User: What surface does this antibody Fv cover on its target, a plasmid stabilization protein from Verrucomicrobiota?

Target: MTREVRLSAQVIAFAKRLAPEPRRALKQGLKGLQQERGDIRALEANLSGYYRLRVGRHRIIFSYGADGAIDAVFIEERQLVYELFEAQFIKRLKS

Starting design: VH: EVQLQQSGPELVKPGASVKISCKASGYTFIYFIMNWMKQSPEKSLEWIGEIFLQLDDTTDNQKFKAKATLTVDKSSSTAYMQLKSLTSEDSAVYYCARGQLYYWGQGTSVTVSS VL: DIVLTQSPASLAVSLGQRATISCRASESLRGYPGGGLQWYQQKPGQPPKVLIYAASKLYSGVPARFSGSGSGTDFSLNIHPVEEDDIAMYFCQQNYDDIITFGGGTKLEIK

Structure prediction before any mutation:
Amino acid sequence: MTREVRLSAQVIAFAKRLAPEPRRALKQGLKGLQQERGDIRALEANLSGYYRLRVGRHRIIFSYGADGAIDAVFIEERQLVYELFEAQFIKRLKS
Amino acid sequence: EVQLQQSGPELVKPGASVKISCKASGYTFIYFIMNWMKQSPEKSLEWIGEIFLQLDDTTDNQKFKAKATLTVDKSSSTAYMQLKSLTSEDSAVYYCARGQLYYWGQGTSVTVSS
Amino acid sequence: DIVLTQSPASLAVSLGQRATISCRASESLRGYPGGGLQWYQQKPGQPPKVLIYAASKLYSGVPARFSGSGSGTDFSLNIHPVEEDDIAMYFCQQNYDDIITFGGGTKLEIK
């Protein structure tokens, strides 16, 4: 089964700022995600309902849309990704 | 229904160029990678390259880098492949195919006659 | 580039019997489980049609008499029972590497 992988504006902008080698690795990870392949883990607790794809030093946060597509919503380095995404998630709940 | 409609057959002379089109319908064009393949009569299929539309990023098989140029027109949901400096070795059927290669165009025959 | 070597190049099988087509990769495809190896059927004048993806998963609408197996470097397509409609060329294809490659093809005929 092949799924659409829709990239958020944050993911697109981040990818375009990467050096050629990590951008190529990210592209390959996103191609694999269309078939749900790669180093994927379901997230828990405050981030339940989201998944992460590991690509080298980066983590891509994604979820499944109601239509069965994959929404790649956030990307960052492994040290920051969960903190920054969780902060944005909490901000949305308060608005 | 997913459809990839390619332009019609080409009969061309050596040294010429040809531009093949692949019009997509039945899905959201920009969310999928577009691939191009060559199939000559006595050879297996060869992958020419791809365009990752959301990133505007092209990957080419090095063998075809000097031969083929891949472009898209997002407003018309159409992918293009231009083949230049044609020789008899370029006579083949060329295909576009979406993403993981589950959906293929009908093929475009290119015949380079001396 | 990952080279895919198919065998045999040509195969003649009686109706109702089993056809087995092999695909060997020049390097292991482990790293993506079942991953990136696909099988196609192609009839004259038509584009390839996918039969099997992820080495062993049957594509939607494909008859269950088609099956795929294998991992690492060695993969097989199995057709049982062979029907007249199965006269075609068969190709394996990998997308483990960022350069996609295809096997050389196997022609299936009915005895």
């Amino acid at each position: 089964m092949t799924r659409e992988v829709r990239l958020s504006a944050q993911v697109i902008a981040f990818a375009k700022r990467l050096a050629p080698e990590p951008r190529r690795a990210l592209k390959q990870g996103l191609k694999g995600l269309q078939q749900e392949r790669g180093d994927i883990r379901a997230l828990e607790a405050n981030l339940s309902g989201y998944y992460r794809l590991r690509v080298g030093r980066h983590r891509i946060i994604f979820s499944y849309g109601a239509d069965g597509a994959i929404d790649a919503v956030f990307i960052e380095e492994r040290q920051l990704v969960y903190e920054l995404f969780e902060a944005q998630f909490i901000k949305r709940l308060k608005s | 229904e997913v459809q990839l409609q390619q332009s019609g057959p080409e009969l061309v002379k050596p040294g010429a160029s040809v531009k093949i089109s692949c019009k997509a319908s039945g899905y959201t064009f920009i969310y999928f990678i577009m691939n191009w393949m060559k199939q000559s009569p006595e050879k297996s299929l060869e992958w020419i390259g791809e365009i990752f539309l959301q990133l505007d990023d092209t990957t080419d098989n090095q063998k075809f880098k000097a031969k083929a140029t891949l472009t898209v027109d997002k407003s018309s949901s159409t992918a293009y492949m231009q083949l230049k400096s044609l020789t008899s070795e370029d006579s083949a059927v060329y295909y576009c195919a979406r993403g993981q290669l589950y959906y293929w165009g009908q093929g475009t025959s290119v015949t380079v006659s001396s | 580039d990952i080279v895919l070597t198919q065998s045999p190049a040509s195969l003649a099988v009686s109706l109702g019997q089993r056809a087995t087509i092999s695909c060997r990769a020049s390097e292991s495809l482990r790293g993506y489980p079942g991953g990136g190896l696909q099988w196609y059927q192609q009839k004259p004048g038509q584009p390839p049609k996918v039969l099997i993806y992820a080495a062993s998963k049957l594509y939607s609408g494909v008859p269950a008499r088609f099956s795929g197996s294998g991992s690492g470097t060695d993969f097989s397509l199995n057709i049982h029972p062979v029907e007249e409609d199965d006269i075609a060329m068969y190709f394996c294809q990998q997308n483990y590497d960022d350069i996609i490659t295809f096997g050389g093809g196997t022609k299936l005929e009915i005895k």

Advisor: It covers an N-terminal strand and a neighbouring helical face rich in lysine and arginine, mostly with heavy-chain loops. All structures and binding effects here come from computation, not measurement. Numbering runs sequentially along each chain.

User: In the opening round, does binding get worse or better with heavy F32R?

Advisor: Most likely neither. Heavy Phe32, in CDR-H1, rests against target Glu4, and arginine does the same without forming a salt bridge, so its charge seems to add little. The starting design remains the baseline.

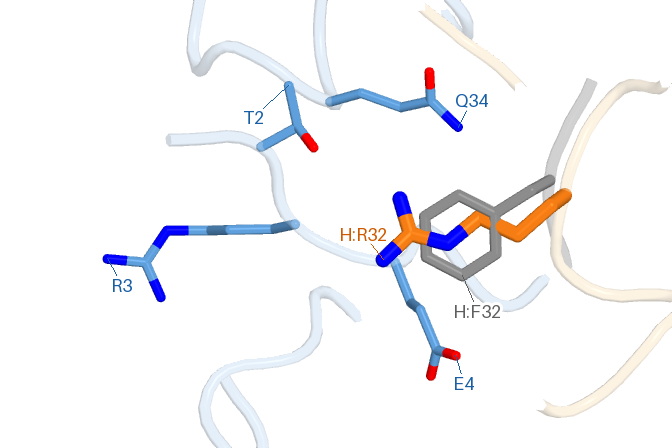
Heavy F32R near target Glu4 and Gln34, with the old side chain gray, the new one orange and target residues blue. Here and below, any dashes link polar atoms that lie close in one sampled model; the text counts only contacts that most of the models share.

User: In which direction does heavy Y31M/light Y53F push binding?

Advisor: Downward, by prediction, so neither is kept. Heavy Tyr31 lies against target Glu4 and Arg6, while light framework Tyr53 hydrogen-bonds to the backbone of target Met1. The substitutions remove a ring and a hydroxyl, respectively, but the variant has no reliable pose to show which matters.

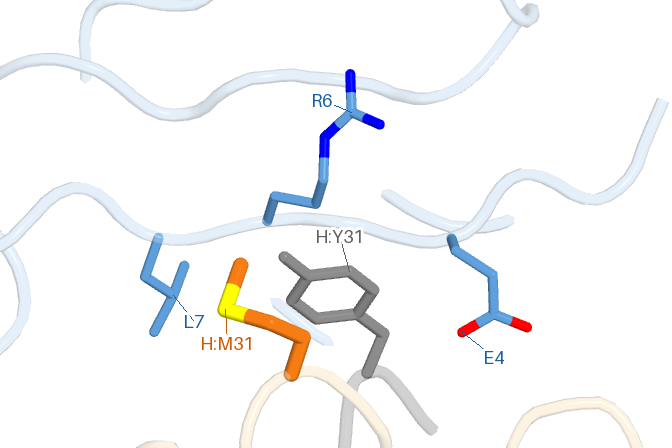
Heavy Y31M beside target Glu4, Arg6 and Leu7.

User: Describe how heavy F32L/G99Y binds compared with the baseline.

Advisor: It is predicted to bind more tightly and becomes the baseline. In CDR-H3, Gly99 has no steady contact, whereas tyrosine reaches target Thr2, Arg3 and Glu4, hydrogen-bonding to the last. Heavy Leu32 makes a backbone hydrogen bond with Glu4 and touches target Leu7, Leu30 and Gln34. The pose also shifts, and this round alone cannot divide the credit.

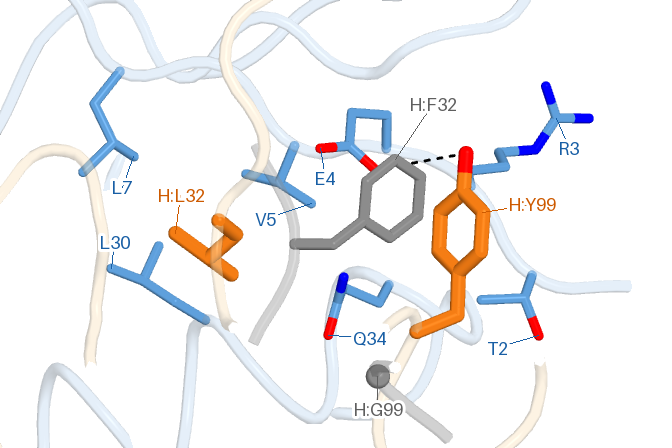
Heavy F32L/G99Y with target Thr2, Arg3, Glu4, Leu7, Leu30 and Gln34.

User: So if I introduce heavy F29I/L55P, does binding go down?

Advisor: Yes, it is expected to drop sharply, and both are discarded. Heavy Phe29 only grazes the target, but Leu55 in CDR-H2 sits against target Leu7 and Ile12. Proline could shrink that hydrophobic contact and distort the loop, though no dependable pose emerges and Ile29 may contribute.

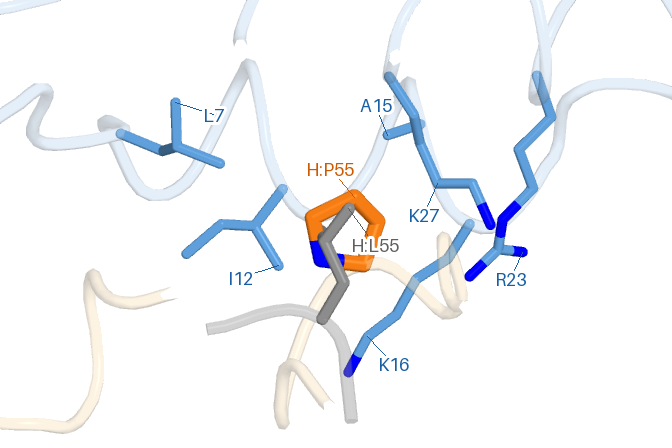
Heavy L55P laid onto the earlier design's pose, near target Leu7 and Ile12.

User: Summarise the binding consequence of heavy E50G/light Y32F.

Advisor: Greatly reduced predicted binding, so the baseline stands. Heavy Glu50 forms a salt bridge with target Lys31, and light Tyr32 leans on target Gln28 and Lys31. Losing the acid is a plausible cause, but the pose is uncertain and the missing hydroxyl could also count.

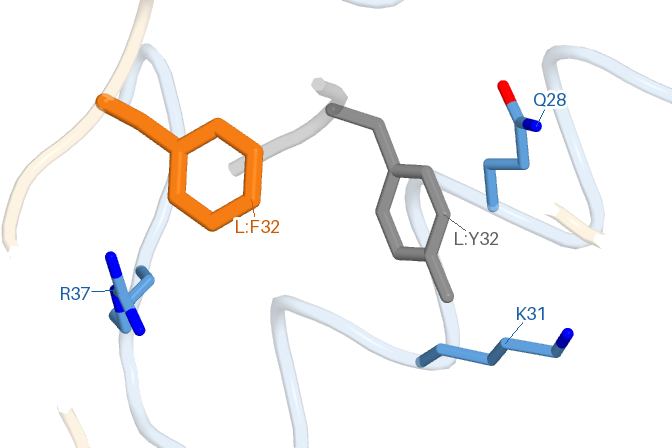
Light Y32F laid onto the earlier design's pose, near target Gln28, Lys31 and Arg37.

User: Is binding worse or better with heavy L32F?

Advisor: Much better, most likely, making this the baseline. The restored phenylalanine trades leucine's contacts for packing against target Thr2 and Glu4. Heavy Thr28 gains a hydrogen bond to Glu4, while heavy Tyr31 and Phe52 recover target Arg6 and Leu30. The ring apparently seats these loops better. Only heavy G99Y now differs from the start, so it accounts for the net gain.

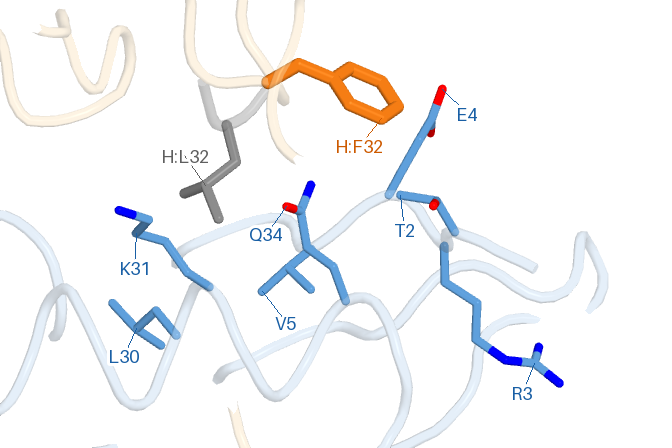
Heavy L32F among target Thr2, Glu4, Leu30 and Gln34.

User: Which way does heavy F52Q/light D98L move binding?

Advisor: Steeply downward in the prediction, and neither stays. Heavy Phe52 covers target Leu7, Lys27 and Leu30, whereas glutamine just brushes Leu7. In CDR-L3, Leu98 replaces aspartate's salt bridge to target Arg24 with packing. Heavy Asp56 also loses target Lys16. Uncovering the hydrophobic patch may be costly, but the two effects are not separated here.

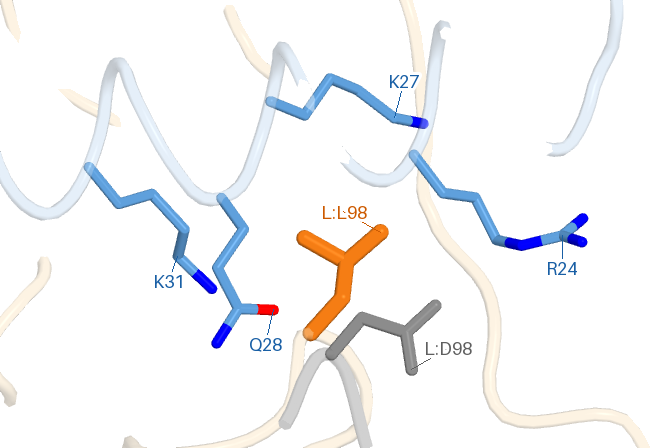
Light D98L beside target Arg24, Lys27 and Gln28.

User: How does heavy L55F/light A54V compare with the baseline?

Advisor: It is modelled to bind far more weakly and is set aside. Heavy Leu55 nestles among target Leu7, Ile12, Ala15 and Lys27, while light Ala54 scarcely reaches target Arg37. Phenylalanine may be too bulky for that niche, but without a trustworthy pose, valine cannot be excluded as a cause.

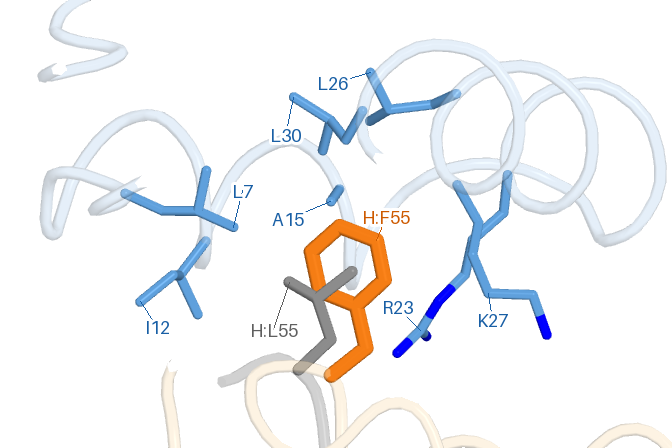
Heavy L55F among target Leu7, Ile12, Ala15 and Lys27.

User: If I introduce heavy I33W/D56T, does binding fall?

Advisor: Yes, predicted binding falls a long way, so the baseline holds. Tryptophan extends heavy Ile33's contact with target Lys31 to Leu30 and Gln34, but threonine gives up heavy Asp56's salt bridge to target Lys16. CDR-H3 also loses hydrogen bonds to target Thr2 and Gln35. Crowding, lost charge or both could be responsible.

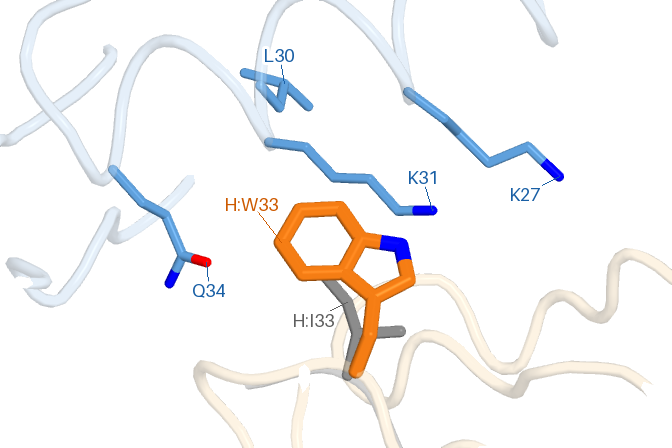
Heavy I33W against target Leu30, Lys31 and Gln34.

User: Sum up the effect of heavy D57I.

Advisor: Much weaker computed binding, and aspartate stays. Heavy Asp57 forms salt bridges with target Arg23 and Lys27. Isoleucine touches both but cannot pair with their charges, and the neighbouring bridge from heavy Asp56 to target Lys16 disappears too. A new one between heavy Glu50 and Lys27 evidently fails to compensate.

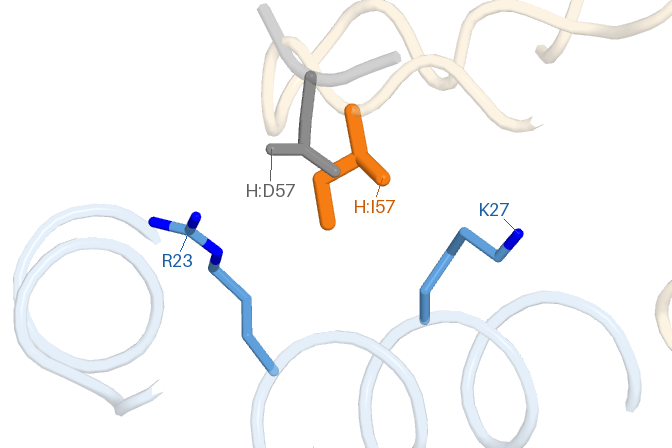
Heavy D57I beside target Arg23 and Lys27.

User: Does heavy Y31V make binding worse or better?

Advisor: Probably neither, so the baseline keeps tyrosine. Its ring lies on target Glu4 and Arg6, whereas valine hardly reaches Glu4. The pose shifts, and heavy Phe32 picks up target Val5, Leu7 and a backbone hydrogen bond with Glu4, which may offset the loss.

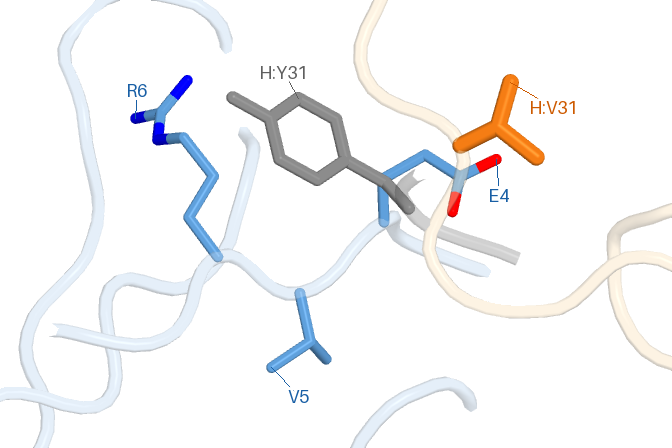
Heavy Y31V near target Glu4, Val5 and Arg6.

User: In which direction does heavy Y99S push binding?

Advisor: Far downward, by prediction, so it is not kept. In the baseline, heavy Tyr99 packs against target Lys31. Serine instead hydrogen-bonds to target Gln34, and heavy Gln100 swaps its bond to target Thr2 for others. Since glycine also fares worse than tyrosine, a large side chain seems more useful here than extra polar contacts.

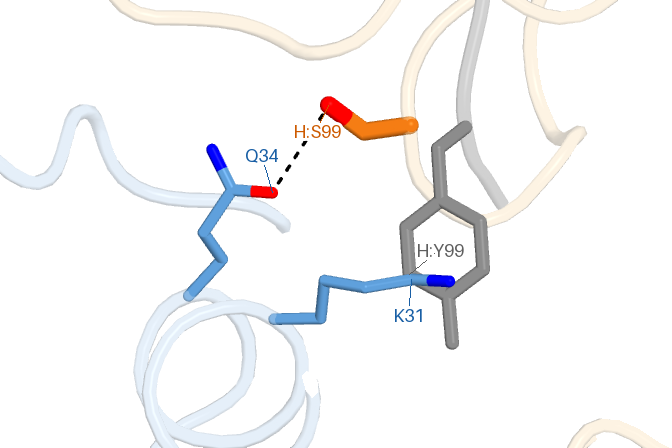
Heavy Y99S near target Lys31 and Gln34.

User: Describe how light D98G binds relative to the baseline.

Advisor: It is expected to bind about as well, and the baseline is unchanged. Glycine loses the salt bridge to target Arg24 but makes a backbone hydrogen bond with target Gln28. Aspartate's bridge thus looks dispensable, which points suspicion toward heavy F52Q in the earlier pair, although leucine is untested alone.

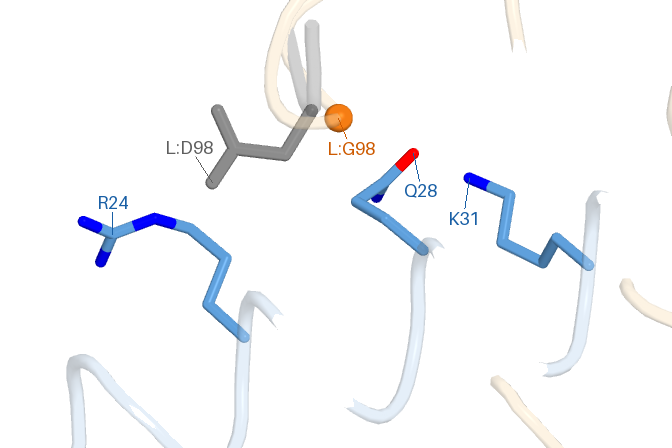
Light D98G near target Arg24 and Gln28.

User: So if I introduce heavy F52V, does binding go down?

Advisor: Yes, the predicted drop is large, so phenylalanine stays. No reliable pose emerges, but valine is probably too short to span target Leu7, Lys27 and Leu30 as the ring does. Being hydrophobic does not appear to be enough.

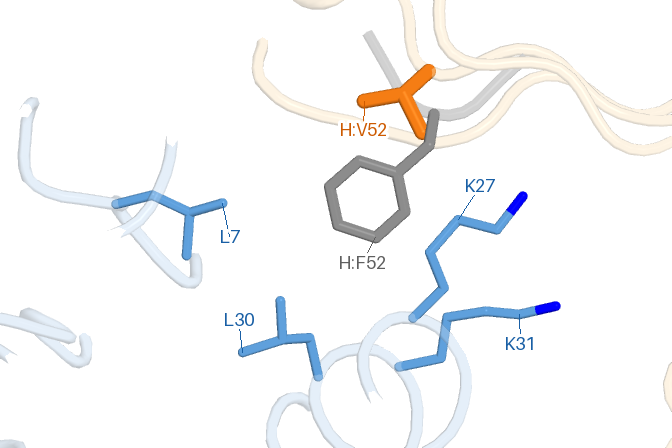
Heavy F52V laid onto the earlier design's pose, near target Leu7, Lys27 and Leu30.

User: Summarise the consequence of light D98E.

Advisor: Enhanced predicted binding, and it becomes the baseline. Glutamate keeps the salt bridge to target Arg24 and now packs against that residue instead of target Gln28. Its extra methylene may allow a better fit, which could explain why it helps although aspartate does no better than glycine.

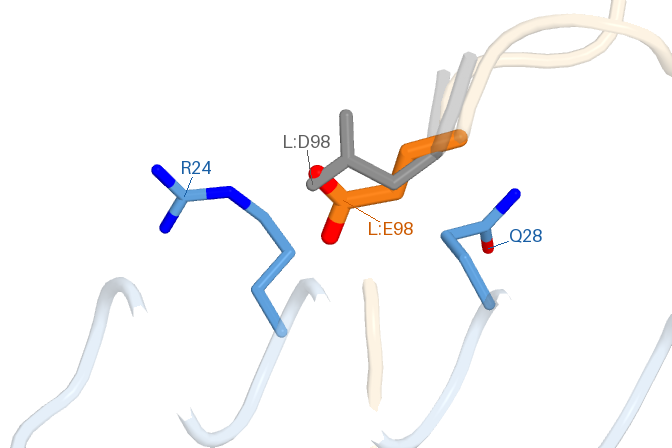
Light D98E beside target Arg24 and Gln28.

User: Which design is best overall?

Advisor: The one carrying heavy G99Y and light D98E, predicted to bind far better than the start, with a confidently modelled interface.

Final design: VH: EVQLQQSGPELVKPGASVKISCKASGYTFIYFIMNWMKQSPEKSLEWIGEIFLQLDDTTDNQKFKAKATLTVDKSSSTAYMQLKSLTSEDSAVYYCARYQLYYWGQGTSVTVSS VL: DIVLTQSPASLAVSLGQRATISCRASESLRGYPGGGLQWYQQKPGQPPKVLIYAASKLYSGVPARFSGSGSGTDFSLNIHPVEEDDIAMYFCQQNYDEIITFGGGTKLEIK

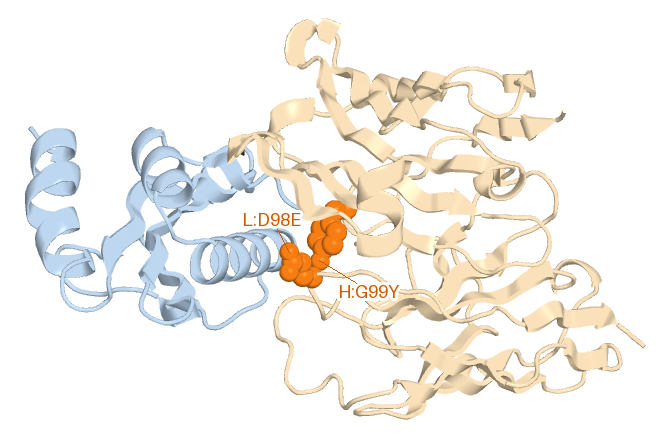
The whole final complex, target pale blue and binder pale orange, with side chains that differ from the start as orange spheres.

User: What does this target want from a binder?

Advisor: The predictions favor acids facing its basic helices: aspartate at heavy 57 for target Arg23 and Lys27, and glutamate at light 98 for target Arg24. They also favor aromatic rings at heavy 52 over target Lys27 and Leu30, heavy 99 against target Lys31, and heavy 32 by target Thr2 and Glu4, although arginine matches phenylalanine there in the starting design.

Heavy Glu50 and Asp56, paired with target Lys31 and Lys16, look worth keeping, as does heavy Leu55 in its hydrophobic niche, but that evidence comes only from double substitutions. Heavy 31 tolerates valine. The changes to avoid are shrinking heavy 52 or 99, putting leucine at heavy 32 alongside Tyr99, and trading the charge at heavy 57 for hydrophobic packing.